Researcher: The target is a winged helix-turn-helix transcriptional regulator from a Phycisphaerae bacterium: MKPSRRERNSAAGVQPIVARRGHQGGADEFAMIFVALGESTRLAIMQLLPRQAVCKDMYNVVELAQELGLTQPTVSHHLKLLREARLVKCRRQCNSLYFYVNQPAVLRWMAETKKRFGCC

The starting nanobody is: QVQLVESGGGLVQPGGSLRLSCVASGFTFDTKLANWFRQAPGKEREFVAGVVWEVNITYYADSVKGRFTVSRDDAKNTVYLQMNSLKPEDTGVYYCKRSLRGTREALWGQGTQVTVSS

In silico complex, binder last:
Amino acid sequence: MKPSRRERNSAAGVQPIVARRGHQGGADEFAMIFVALGESTRLAIMQLLPRQAVCKDMYNVVELAQELGLTQPTVSHHLKLLREARLVKCRRQCNSLYFYVNQPAVLRWMAETKKRFGCC
Amino acid sequence: QVQLVESGGGLVQPGGSLRLSCVASGFTFDTKLANWFRQAPGKEREFVAGVVWEVNITYYADSVKGRFTVSRDDAKNTVYLQMNSLKPEDTGVYYCKRSLRGTREALWGQGTQVTVSS
Repeated sequence: MKPSRRERNSAAGVQPIVARRGHQGGADEFAMIFVALGESTRLAIMQLLPRQAVCKDMYNVVELAQELGLTQPTVSHHLKLLREARLVKCRRQCNSLYFYVNQPAVLRWMAETKKRFGCC
Repeated sequence: QVQLVESGGGLVQPGGSLRLSCVASGFTFDTKLANWFRQAPGKEREFVAGVVWEVNITYYADSVKGRFTVSRDDAKNTVYLQMNSLKPEDTGVYYCKRSLRGTREALWGQGTQVTVSS
């Protein structure tokens, strides 16, 4: 379903759908993950980040931007979107935030995807 | 030692196409990322396109999405940049870069000139 836009006909007597966050969390949360992963730069970030919080493997924003060739504000924006979808976590170390993949969340999303869309 | 050499640049009219090559020679290495950057005279070098090597995920600057495509030929140790629908603002020196596993060091090529003008 496309996002709401110049909505539906008001004369038809059909109530506009008023979406509230926080209803059946599973379905809403599931859709948010697809939105967050539906961009190639964010997919690249997910492939570069480690799956565990190992200090030598994690990246802060500066390091990740340098590695990808992107600006720090661009990387920070993408990390914010991934973090809001609970796909990445961060740890503070030496006055910097370091990032890694929330692997349990990714695994749950994969299992749910197979359940809903898999053939068997 | 390991070198990156770009080629394929040149003069082209607006709307034209070019294919850049970046050949890695010398020691084979474990590439993490390959990137293309460009620099116009008097401007800072800017990101153009990249690929995450292991999984072949490509990503692009907004200004080139839909017009440029990164690809690679592993047998020739070469990364390509196919540039279509070229515009004068695409003019600049194009550089390839490789980031390697096991080090924070990156390899850079010397660049190839692309000029788009009528």

Where is the site?

Modeller: Mainly on the target's helical stretches Ser40 to Leu48 and Glu63 to Leu68, plus nearby loops. Numbering is sequential along each chain. All structures and binding effects here are predictions, not experimental findings.

Researcher: The first trial is L33Q with Y59S. The nanobody's Leu33, in CDR1, touches target Leu48, Glu67 and Leu68. Its Tyr59, in CDR2, lies against target Ser40, Ala44 and Leu68, hydrogen-bonding to Leu68's backbone. Keep or toss?

Modeller: Either. Predicted binding is about the same, so the starting design stays. Ser59 retains the backbone bond, Gln33 bonds to target Glu67's backbone, and a shifted pose lets CDR3 reach target Asp57. New hydrogen bonds may offset lost packing.

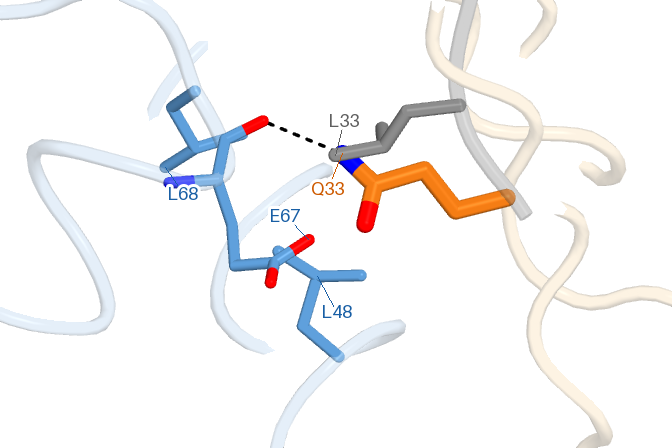
L33Q beside target Leu48, Glu67 and Leu68, with the old side chain gray, the new orange and target residues blue. In every panel, a dashed line is a polar contact in that particular model; the text goes by what most predictions agree on, which may be fewer bonds.

Researcher: R104N replaces a CDR3 arginine salt-bridged to target Glu63. Which version binds more strongly?

Modeller: Neither; they look equivalent in the predictions, and Arg104 stays. Asn104 has no lasting contact, but the pose moves and CDR2 gains contacts with target Ser40, Thr41 and Leu70, perhaps compensating.

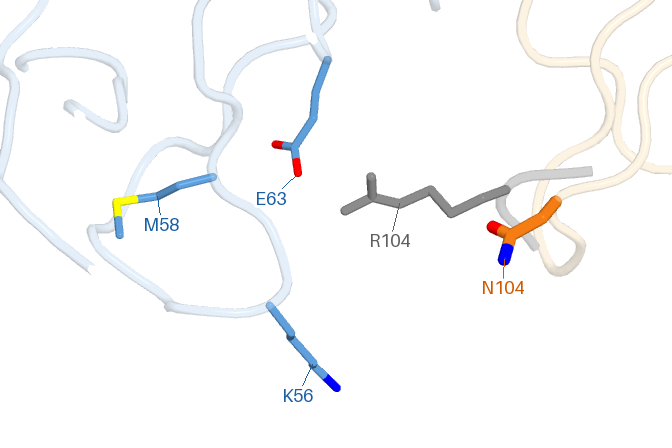
R104N with target Lys56, Met58 and Glu63.

Researcher: R104A removes that same bridge, while N35I replaces a CDR1 residue grazing target Glu67 and Leu68. Is this variant worse?

Modeller: No, it's predicted to be far better and becomes the best design so far. Ile35 rests against target Leu68, Ala104 makes no stable contact, and the pose shifts. Pairing isoleucine with leucine plausibly buries hydrophobic surface, though neither mutation is tested alone.

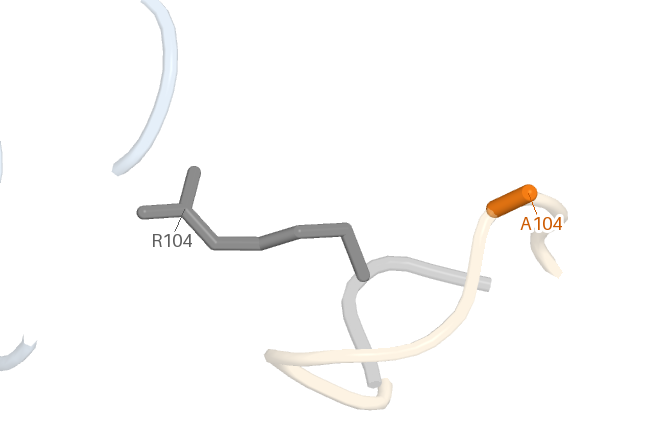
R104A, with the old binder overlaid on the new pose and no target residue close enough to draw.

Researcher: Next are L33K and Y59L. Leu33 still touches target Leu48, Glu67 and Leu68, and the nanobody's Tyr59 now also reaches target Thr41 and Leu70. Before I order it, is it better or worse?

Modeller: Far worse in predicted binding. The nanobody can't be placed reliably, so there are no contacts to interpret, and either mutation could be responsible.

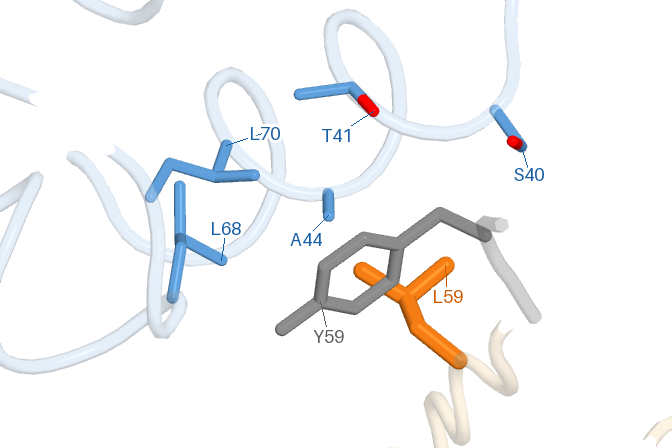
Y59L with target Ser40, Thr41, Ala44, Leu68 and Leu70.

Researcher: S99F replaces a CDR3 serine hydrogen-bonded to target Glu67's side chain and backbone. Is it worth synthesizing for tighter binding?

Modeller: No, it's predicted to bind far worse. Phe99 leans on Glu67 but cannot supply those bonds, and the nanobody's Lys97 loses its bond to target Gln66's backbone. The ring probably crowds a polar spot.

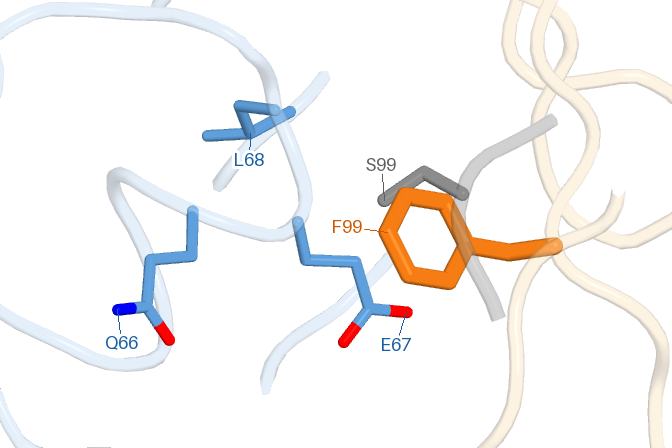
S99F with target Gln66, Glu67 and Leu68.

Researcher: Y59R alone swaps out the ring spanning target Ser40, Ala44, Leu68 and Leu70. Keep or toss?

Modeller: Toss; predicted binding worsens sharply, with no trustworthy pose. A long, charged side chain may suit this largely nonpolar patch poorly.

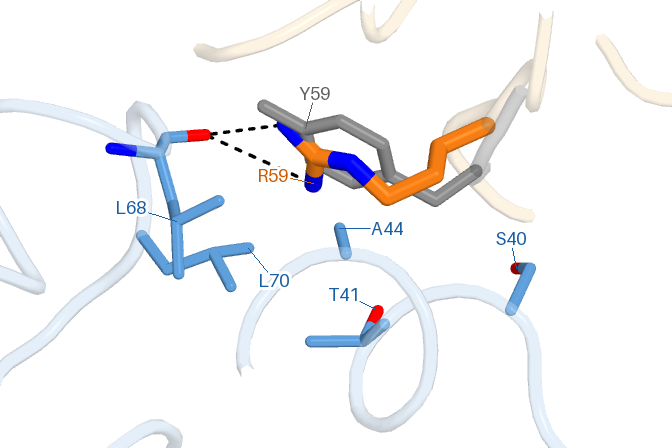
Y59R with target Ser40, Thr41, Ala44, Leu68 and Leu70.

Researcher: Y59W, S99Y and L100R change that tyrosine, the serine bonded to target Glu67, and a CDR3 leucine brushing Glu67. How do they rank against the best design so far?

Modeller: The best design so far is predicted to bind more strongly. Trp59 covers less of the patch, Tyr99 still bonds to Glu67, and Arg100 has no persistent partner. The pose shifts and Ile35 leaves target Leu68, possibly because of the added bulk.

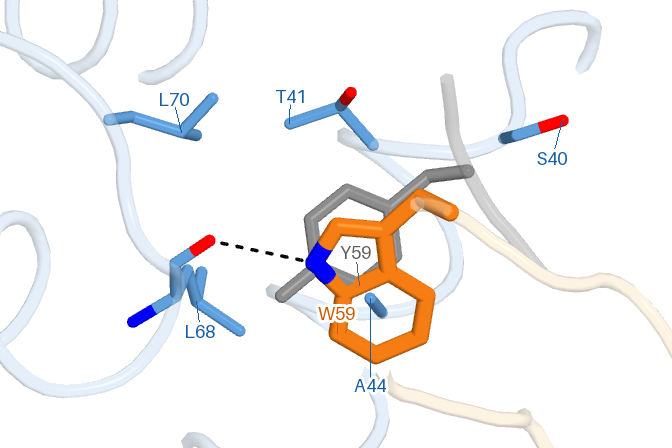
Y59W with target Ser40, Thr41, Ala44, Leu68 and Leu70.

Researcher: Arg101, in CDR3, bonds to the backbone of target Lys56, Asp57 and Met58, and contacts the target's own Tyr59 and Glu67. Is R101F worse?

Modeller: Yes, far worse in the predictions, and its placement is uncertain. A rigid, uncharged ring may fit badly among those polar groups.

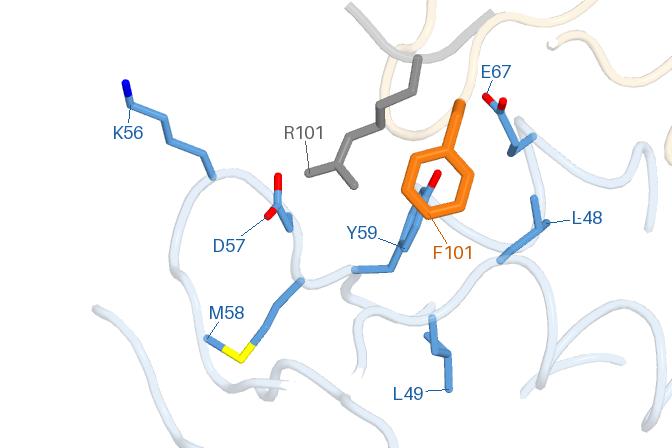
R101F overlaid on the earlier pose, near target Lys56, Asp57, Met58, Tyr59 and Glu67.

Researcher: R101K replaces the same arginine, with those backbone bonds. Would I be ordering something better or worse?

Modeller: Better; predicted binding improves, making this the best design so far. Lys101 holds no consistent target contact, so the contacts don't explain the gain. It does preserve flexibility and positive charge, unlike phenylalanine.

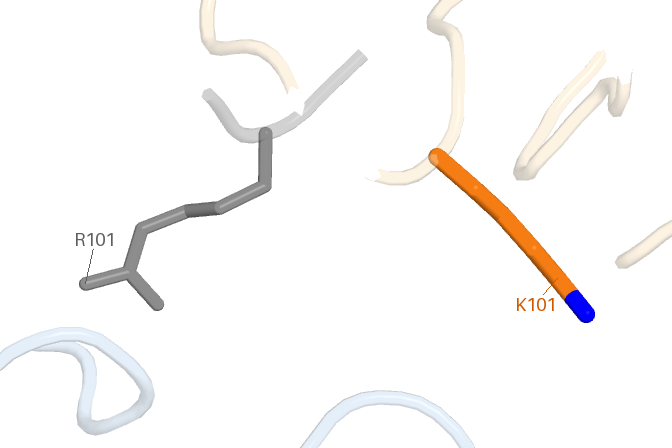
R101K, with the old binder overlaid on the new pose and no target residue within drawing range.

Researcher: Now I57V, T58D and S99R. In CDR2, Ile57 touches target Leu43, Ala44 and Gln47, and Thr58's backbone bonds to target Ser40. Ser99 bonds to target Glu67. Worth synthesizing?

Modeller: No, binding is expected to be much worse. The shorter Val57 loses Gln47, and Asp58 only skims Ser40. Arg99 gains a salt bridge with Glu67, which apparently isn't enough. Blame can't be assigned to one mutation.

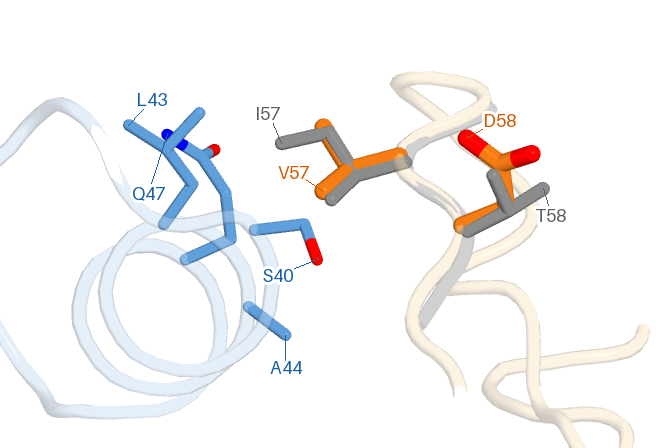
I57V and T58D with target Ser40, Leu43, Ala44 and Gln47.

Researcher: Consider L33I, T58H and A104R. Leu33 meets target Leu48, Glu67 and Leu68, Thr58 bonds to target Ser40, and Ala104 has no regular partner. Keep or toss?

Modeller: Keep; predicted binding improves, and this is now the best design so far. Ile33 retains Leu48 and Glu67, and His58 keeps the backbone bond. Arg104 bridges to target Glu63 and takes up contacts Arg101 once made with target Lys56, Met58 and Tyr59. That may help, but its share isn't isolated.

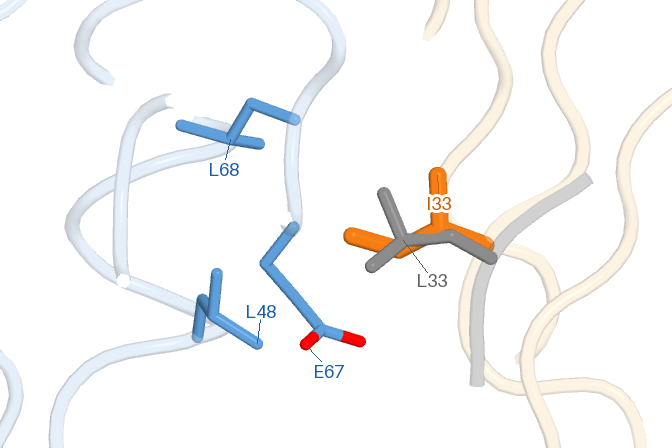
L33I with target Leu48, Glu67 and Leu68.

Researcher: Next come K32R, I35N and S99F. CDR1's Lys32 touches target Leu48 and salt-bridges target Glu67, Ile35 meets target Leu68, and Ser99 bonds to Glu67. Which design is stronger?

Modeller: The best design so far, by a wide predicted margin. Arg32 keeps the bridge and adds bonds to target Leu48 and Tyr59. Asn35 trades packing for a bond to Leu68's backbone, and Phe99 loses the Glu67 bond. The losses seem to outweigh the additions.

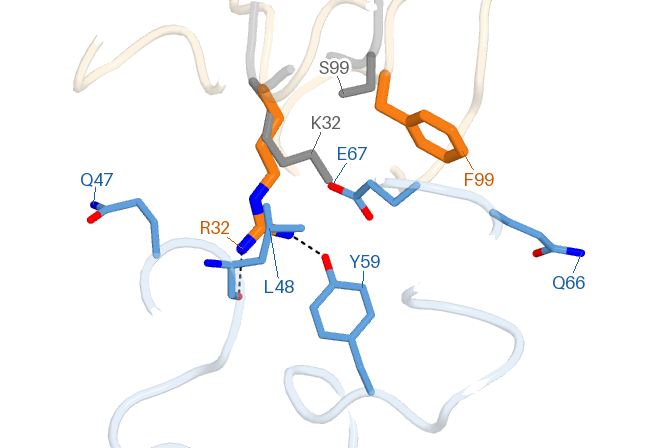
K32R and S99F with target Gln47, Leu48, Tyr59, Gln66 and Glu67.

Researcher: K32R and S99F again change those partners of target Glu67, now with A106E at a CDR3 position lacking stable contact. Is that worse?

Modeller: Yes, it's predicted to be far worse. No dependable pose emerges to explain why.

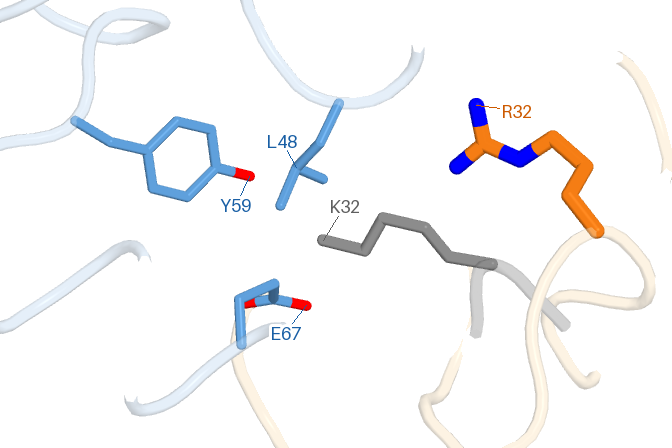
K32R overlaid on the earlier pose, with target Leu48, Tyr59 and Glu67.

Researcher: What about ordering K32R and S99F with H58T, where the histidine's backbone bonds to target Ser40? Better or worse?

Modeller: Worse; modelled binding drops steeply. Thr58 keeps that bond and Arg32 keeps its bridge, so Phe99's missing bond to target Glu67 is one suspect.

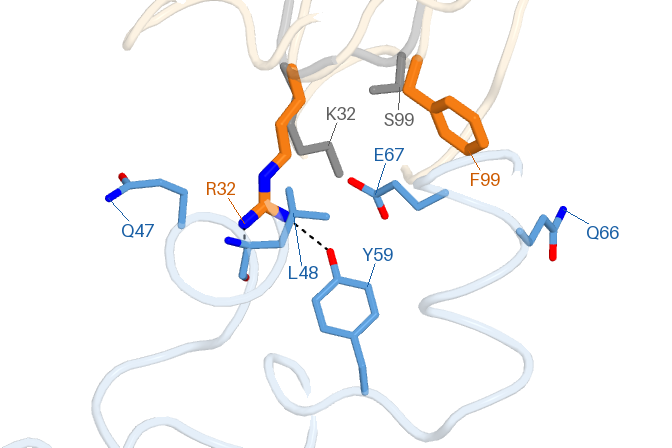
K32R and S99F beside target Gln47, Leu48, Tyr59, Gln66 and Glu67.

Researcher: Is S99F alone, replacing the serine bonded to target Glu67, worth synthesizing in this background?

Modeller: No, it's predicted to bind worse. Phe99 lies against target Gln66 and Glu67 without hydrogen-bonding. The drop is smaller than in the combinations, suggesting their other mutations also cost something.

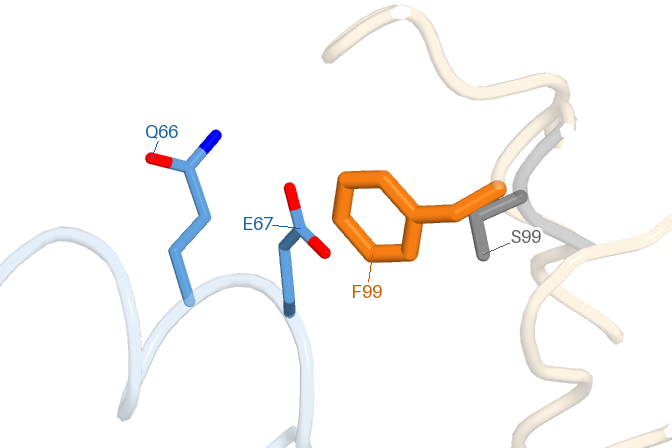
S99F with target Gln66 and Glu67.

Researcher: K32R and S99F, both facing target Glu67, now join G102N, at a CDR3 glycine with no lasting contact. Keep or toss?

Modeller: Toss; predicted binding is far worse. Arg32 still bridges to Glu67, Phe99 merely touches it, and Asn102 finds no partner. Arg32 may add to the phenylalanine's penalty, but it is never tested alone.

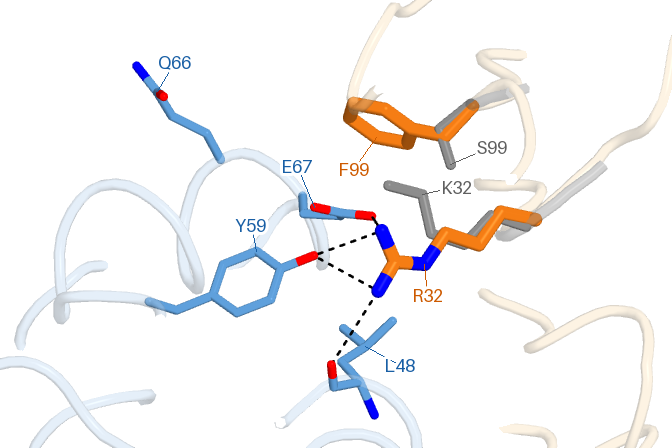
K32R and S99F with target Leu48, Tyr59, Gln66 and Glu67.

Researcher: Which design is best overall?

Modeller: The one carrying L33I, N35I, T58H and R101K, with Arg104 restored. It is predicted to bind far better than the start, with a confidently modelled interface: QVQLVESGGGLVQPGGSLRLSCVASGFTFDTKIAIWFRQAPGKEREFVAGVVWEVNIHYYADSVKGRFTVSRDDAKNTVYLQMNSLKPEDTGVYYCKRSLKGTREALWGQGTQVTVSS

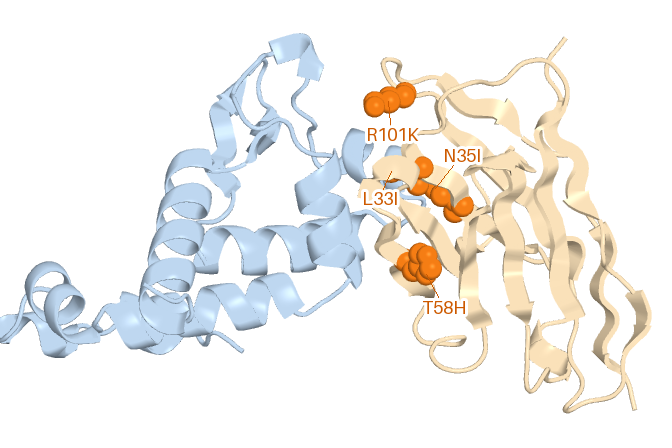
The final complex, with the target pale blue, the binder pale orange and side chains differing from the start as orange spheres.

Researcher: So what does this target want?

Modeller: The predictions favor a hydrophobic center with polar partners around it. The nanobody's Ile33, Ile35, Ile57 and Tyr59 cover target Leu43, Ala44, Leu48 and Leu68, while framework Phe37 and Phe47 meet the target's loop at Gly69. Target Glu67 pairs with Lys32 and small, polar Ser99, and target Gln66's backbone with Lys97. Lysine is favored at nanobody position 101, alongside Arg104 reaching target Glu63.

The predictions discourage bulky residues at nanobody position 99, phenylalanine at 101 and arginine at 59, even where a substitution looks likely to add contacts.